User: The target is a DUF6455 family protein from Rhodobacterales.

Target sequence: MSSNILHLGDPVTHFWMTRAVARIMGVNLSDAMAEGALSAKAYSDMVTTCRKCPLVAECQHWLATEAVPQNAAFEGCPNRCTLERLQ

Starting nanobody, numbered sequentially along the chain: EVQLVESGGGLVQPGGSLRLSCAASDYTLSTYIIGWYRQAPGKGREFVAAIDSDGLTLYADSVKGRFTISRDNSKNTVYLQMNSLRAEDTAVYYCAAASELRGDSFYWGQGTQVTVSS

Backbone model:
Amino acid sequence: MSSNILHLGDPVTHFWMTRAVARIMGVNLSDAMAEGALSAKAYSDMVTTCRKCPLVAECQHWLATEAVPQNAAFEGCPNRCTLERLQ
Amino acid sequence: EVQLVESGGGLVQPGGSLRLSCAASDYTLSTYIIGWYRQAPGKGREFVAAIDSDGLTLYADSVKGRFTISRDNSKNTVYLQMNSLRAEDTAVYYCAAASELRGDSFYWGQGTQVTVSS
């Protein structure tokens, strides 16, 4: 599908956002996958979930200004439950 | 500042293959998410494929099964292997890089032309 306006968020951006939110919560997605706690399919699904999020600008702002790791994702993050399970 | 250089574009017949390369001269790409995008005349830029620092890949439905993205960190290079090329794959192909730690830097290359024509 080709568009100047993406109906789903940009995949590269959301790869980044998914991993950045995880890092703030103390979750290393690479380690989780290596240990078998997170499958490649589940990770891909998390990225797709992030691409559907209606709060992208708010999340990006939060990521840019958040300096301290927390135990919780950005309020409203659709991957919150999955990420909390991986903590 | 990251400067990305695409190469490998050209003219190919339908059903043919090309391999595109994306490299950086002053920067290590191993911690970056790398994506390929393409833009055909009169159309918007469209996502093609991406690979993260752990090698996890994502593809647009239109290219799945025909294109393969890979990375070789020893050569600081990301590749897009394009097989079974069709006329609709004709476009300028761009690679893009985003830091996995922050998304405030999204770097683009200059593009390489791929033309699929008999």

All structures and binding effects here are model predictions, so experiments might show something different.

What happens with I34K in CDR1, L56G in CDR2 and G103K in CDR3?

Expert: Predicted binding is weaker, and this variant cannot be placed reliably on the target. In the starting design, L56 rests against the target's F15 and Y43, G103 only grazes W16, and I34 makes no lasting contact. Glycine at 56 removes a hydrophobic side chain, a plausible cost, though either lysine could also contribute.

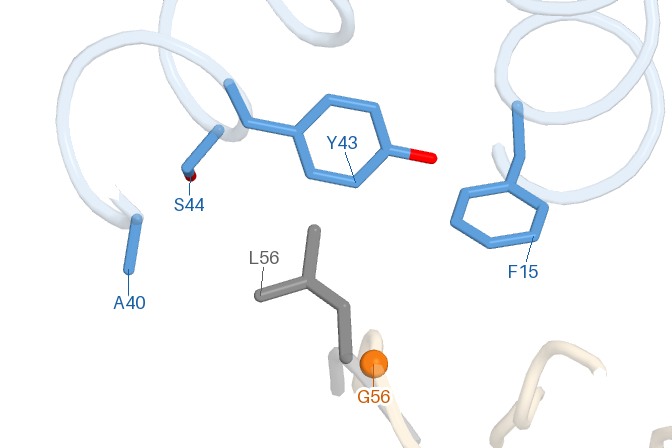
L56G near F15, A40, Y43 and S44, with the old side chain gray, the new one orange and target residues blue. In every panel, a dashed line is a polar contact in that particular model; the discussion ignores those that don't recur across predictions.

User: What about D52I in CDR2?

Expert: The modelled interface deteriorates. D52 lies against the target's F15, forms a salt bridge with R19 and hydrogen-bonds to Y43. Isoleucine can make neither polar interaction, which may be why no dependable binding pose emerges.

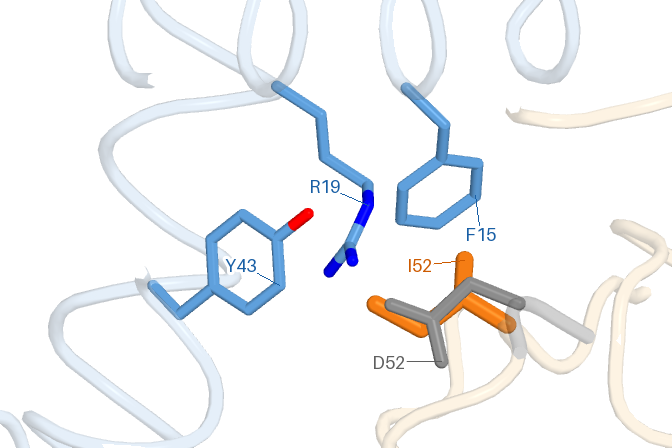
D52I with the target's F15, R19 and Y43.

User: And an aromatic residue there, D52F?

Expert: This is disfavored by the calculation, again without a reliable pose. A ring might seem suited to the target's F15 and Y43, but it too gives up the charge pairing with R19. The starting design remains the current lead.

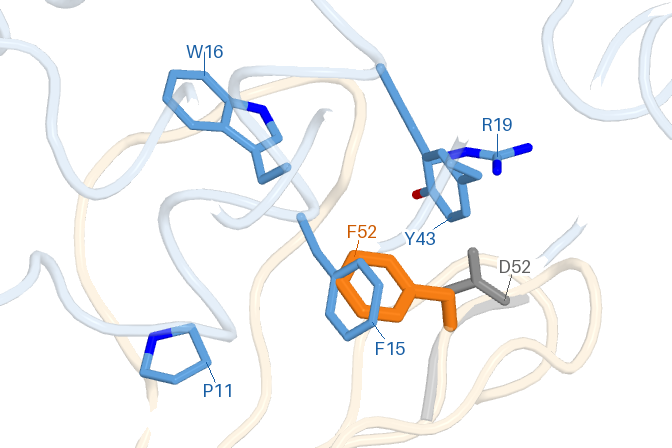
D52F laid onto the earlier design's pose, near the target's F15, R19 and Y43.

User: How do S53A, L56F and L58P fare together in CDR2?

Expert: The combination is computed to be unfavorable, and its placement is uncertain. In the current lead, S53 brushes the target's R19, while both leucines touch F15. Phenylalanine might crowd that surface and proline might distort the backbone, but their effects cannot be separated.

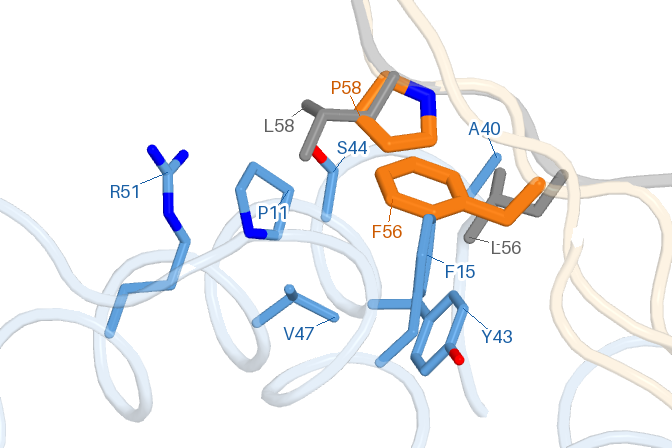
L56F and L58P laid onto the earlier design's pose, near the target's F15, Y43 and V47.

User: What does T57V in CDR2 do?

Expert: Predicted binding is essentially unchanged. Both similarly shaped side chains only skim the target's F15. The backbone hydrogen bond from the binder's S99 to W16 disappears at no evident cost. The replacement is not kept.

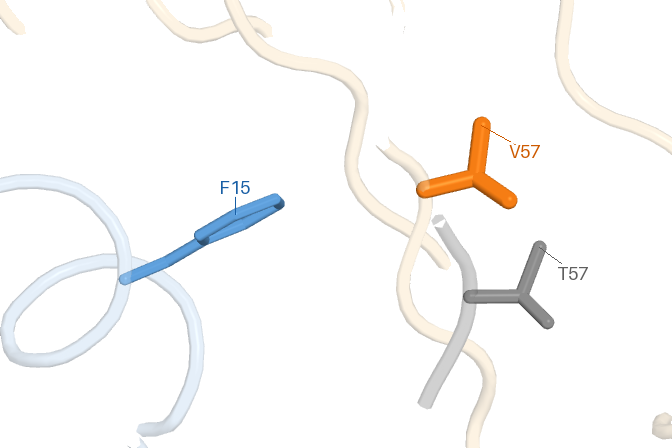
T57V beside the target's F15.

User: And A98L in CDR3?

Expert: The modelled interface improves, making this variant the current lead. Alanine hardly reaches the target's V12, whereas leucine nestles against both V12 and W16, probably filling spare room on a hydrophobic patch. The framework's F47 also gains contact with V12, although the binder's D54 loses its hydrogen bond to S30.

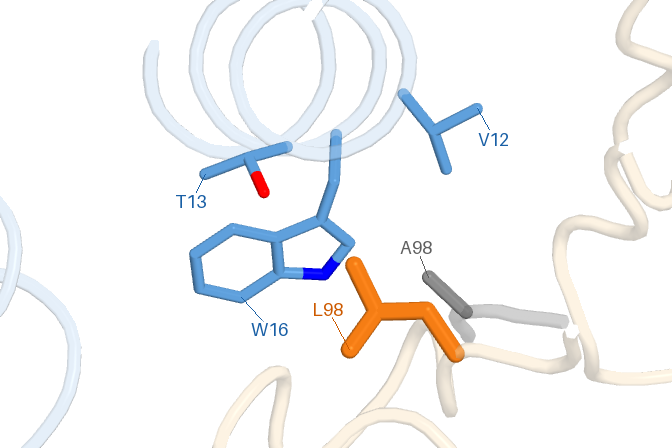
A98L with the target's V12, T13 and W16.

User: What about A50M in CDR2?

Expert: Predicted binding is much weaker, with no trustworthy pose. A50 already sits against the target's F15, so there is probably too little room for methionine's longer side chain.

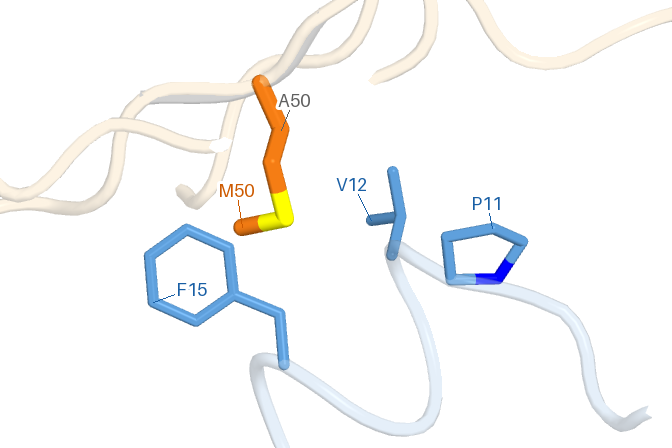
A50M laid onto the earlier design's pose, near the target's P11, V12 and F15.

User: How does R102K in CDR3 compare?

Expert: The calculation is indifferent to it. Both residues are positively charged and make only glancing contact with the target's W16. The current lead keeps R102.

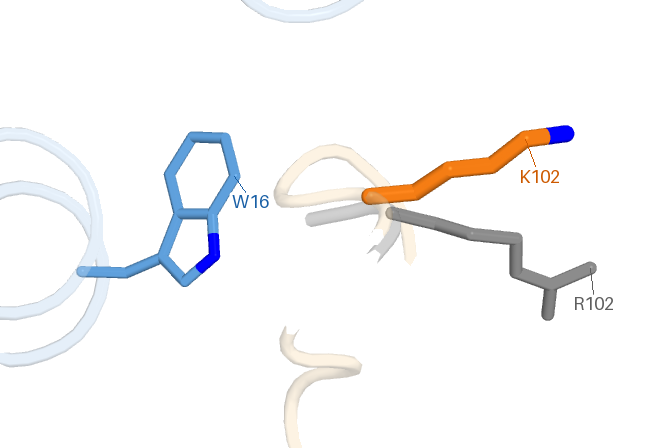
R102K beside the target's W16.

User: What happens with D52R and T57I in CDR2, plus L98F in CDR3?

Expert: The modelled interface deteriorates sharply, and no convincing pose is found. D52R puts a positive charge where aspartate pairs with the target's R19, while L98F brings a bulkier ring to the spot against V12 and W16. T57 has only marginal contact with F15 and Y43. The earlier replacements at 52 make D52R a suspect, but it is not isolated here.

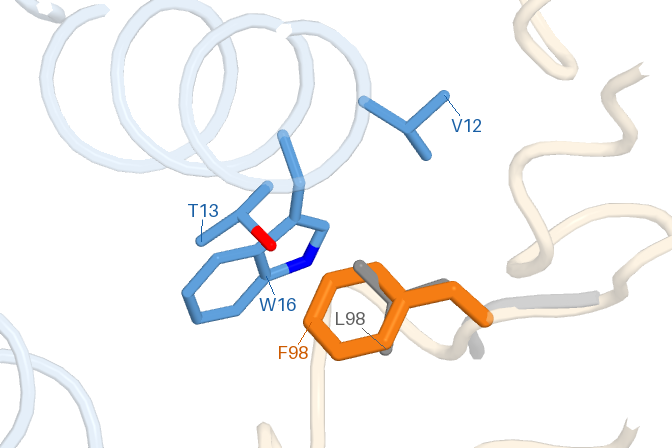
L98F laid onto the earlier design's pose, near the target's V12, T13 and W16.

User: And F106R in CDR3?

Expert: Predicted binding stays about level. Arginine preserves phenylalanine's contact with the target's V12 and adds a salt bridge to D10 and a hydrogen bond to T13. The cost of drawing a charged group out of water may offset those gains. It is not carried forward.

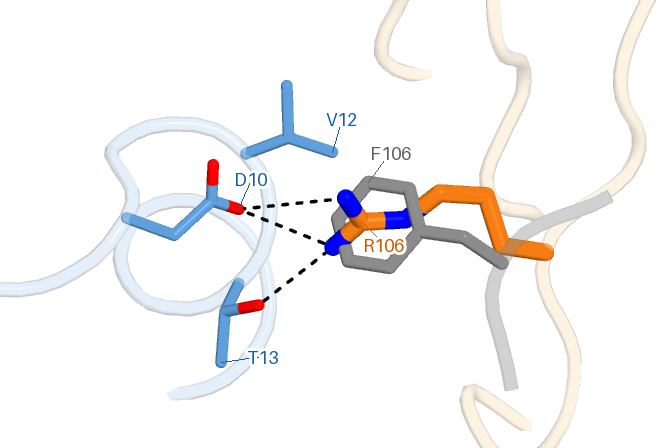
F106R with the target's D10, V12 and T13.

User: What about L56I in CDR2 with S99D and F106K in CDR3?

Expert: This variant is favored by the calculation and becomes the current lead. I56 keeps leucine's contacts with the target's F15, M33 and Y43 and also reaches A40. K106 stays against V12 and pairs with D10, while D99, like serine, only grazes W16.

The binder's D52 and D54 regain hydrogen bonds to Y43 and S30, respectively, though F47 loses touch with V12. A snugger CDR2 could explain the gain, but no single replacement can be credited, and arginine's similar salt bridge at 106 brings no net benefit.

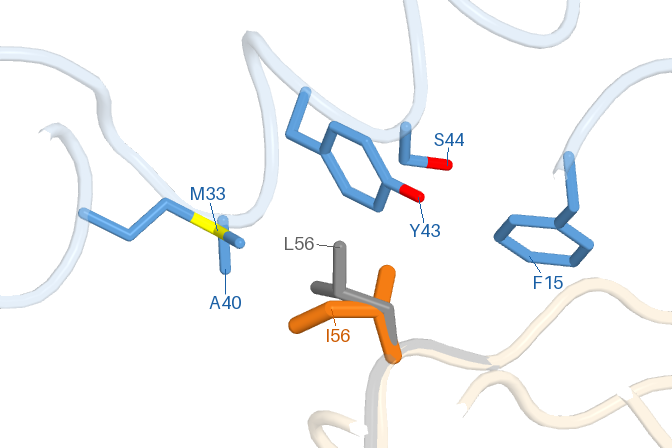
L56I with the old binder laid onto the new pose, near the target's F15, M33, A40 and Y43.

User: What does I33L in CDR1 do?

Expert: It is computed to be unfavorable. Leucine touches the same target residues as isoleucine: V12, F15 and W16. However, the binder's D52 loses its hold on Y43 and D54 leaves M33, while other contacts appear, including L58 with S44. The different branching may shift how CDR2 is seated.

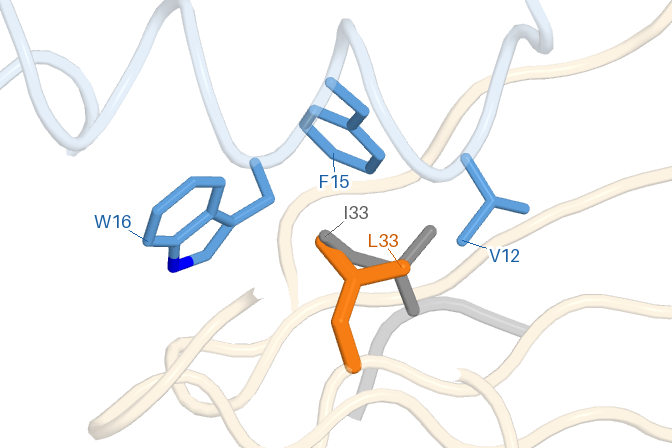
I33L with the target's V12, F15 and W16.

User: And I34V, next door?

Expert: The modelled interface is about as good as before. Either residue has minimal contact with the target's V12, so trimming the side chain changes little. I34 stays.

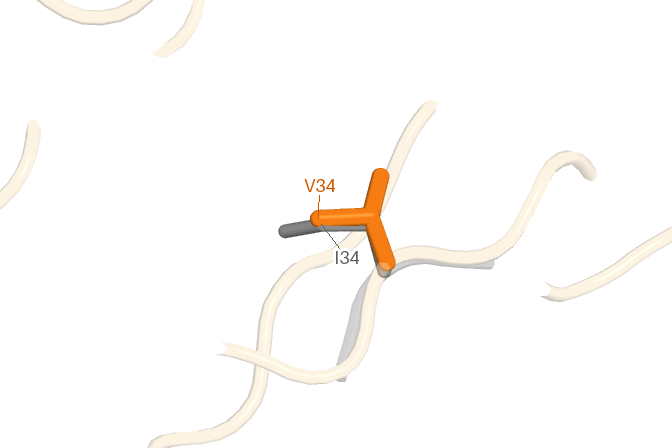
I34V, with no target residue close enough to be drawn.

User: How does D104G in CDR3 fare?

Expert: Predicted binding is stronger, and this variant becomes the current lead. Neither residue holds a steady contact with the target, and the binder's E100 loses a backbone hydrogen bond to R23. The contacts therefore do not explain the gain, though glycine might let the loop adopt a more comfortable shape.

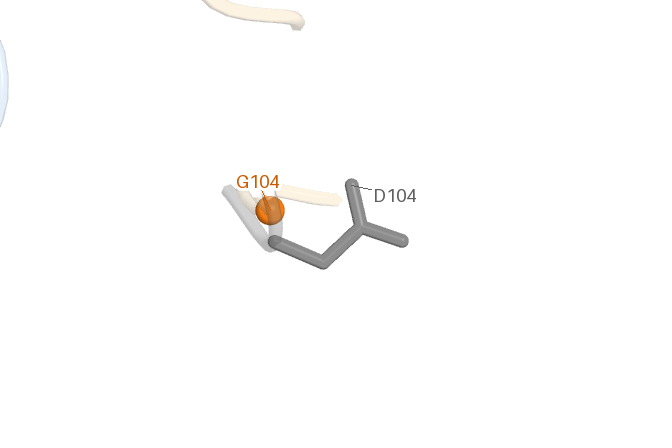
D104G, with no target residue near enough to be shown.

User: What about G35S in CDR1 with L98V and L101T in CDR3?

Expert: The calculation strongly disfavors them. V98 still meets the target's V12 and W16, but with a shorter side chain, and T101 loses the backbone hydrogen bond that L101 makes to R23. S35, like glycine, only skims V12. The binder's I33 also loses contact with V12, and Y37 fits less closely against D10. The interface seems to loosen in several places, with no one replacement clearly responsible.

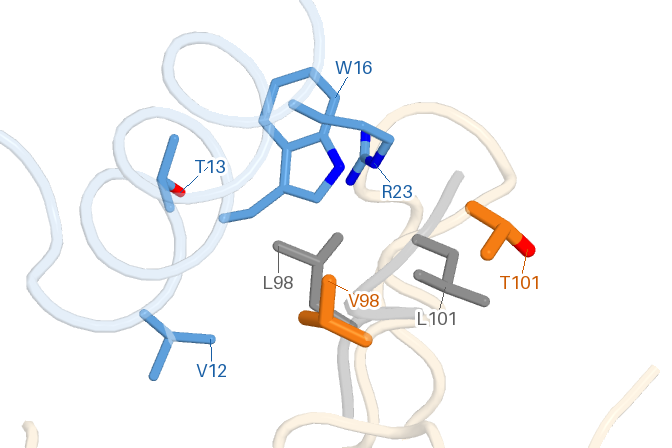
L98V and L101T with the target's V12, W16 and R23.

User: And E100K in CDR3?

Expert: Predicted binding is far weaker. E100 lies along the target's R19 and forms a salt bridge with it, whereas lysine loses both interactions and merely brushes W16. The lost pairing, perhaps compounded by repulsion from R19, is the likely cause.

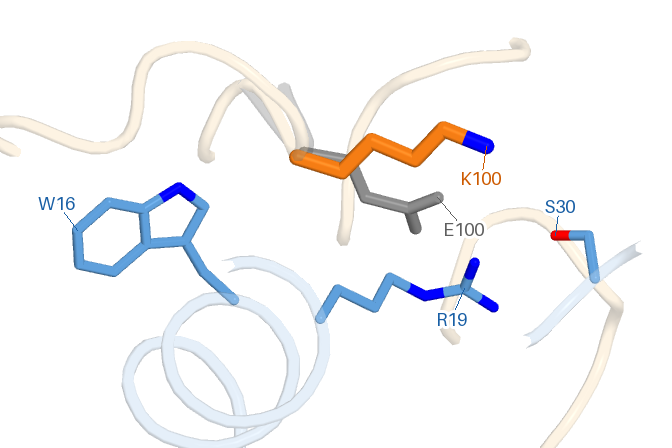
E100K with the target's W16, R19 and S30.

User: What happens with I34L in CDR1 plus S53H and D54N in CDR2?

Expert: The modelled interface deteriorates markedly. H53 gains a hydrogen bond and close contact with the target's R19, and L34 remains peripheral. N54 hydrogen-bonds to R19 and S30 but lacks aspartate's salt bridge to R19 and its contact with M33. In CDR3, E100 gains a salt bridge to R23, while L101 loses its bond to R23 and K106 leaves V12. Neutralizing position 54 may outweigh the new interactions, though that replacement is not tested alone.

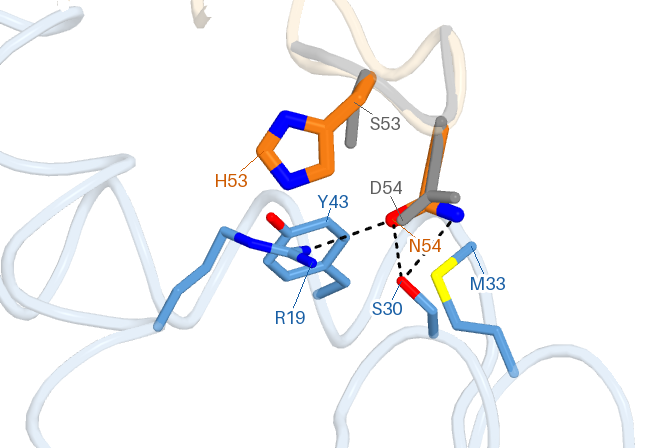
D54N and S53H with the target's R19, S30, M33 and Y43.

User: Which design is best overall?

Expert: It is the variant carrying L56I, A98L, S99D, D104G and F106K. Its predicted binding is much stronger than the starting design's, with moderate confidence in the modelled interface.

Final sequence: EVQLVESGGGLVQPGGSLRLSCAASDYTLSTYIIGWYRQAPGKGREFVAAIDSDGITLYADSVKGRFTISRDNSKNTVYLQMNSLRAEDTAVYYCAALDELRGGSKYWGQGTQVTVSS

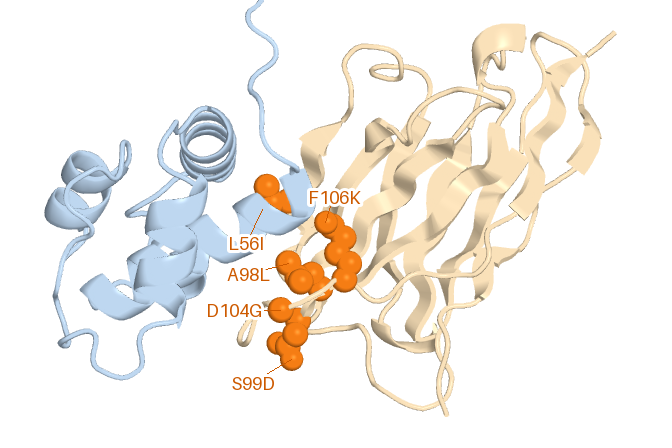
The whole final complex, with the target pale blue, the binder pale orange and side chains that differ from the start as orange spheres.

User: What does this target want from a binder?

Expert: The predictions favor closely fitted hydrophobic side chains over the target's V12, F15 and W16: isoleucine at binder position 33, a small alanine at 50 and leucine at 98. I56 and L58 extend that cover toward M33, A40, Y43 and V47, while the framework's Y37 and F47 meet D10 and P11.

They also favor acidic residues around the target's R19, supplied by D52, D54 and E100, with the clearest evidence at 52 and 100. Position 106 accepts an aromatic or a long basic side chain, and glycine is preferred to aspartate at 104. Conservative replacements at 34, 57 and 102 make little difference.

The calculations argue against removing or reversing the negative charges facing R19, adding bulk at 50, or swapping isoleucine for leucine at 33.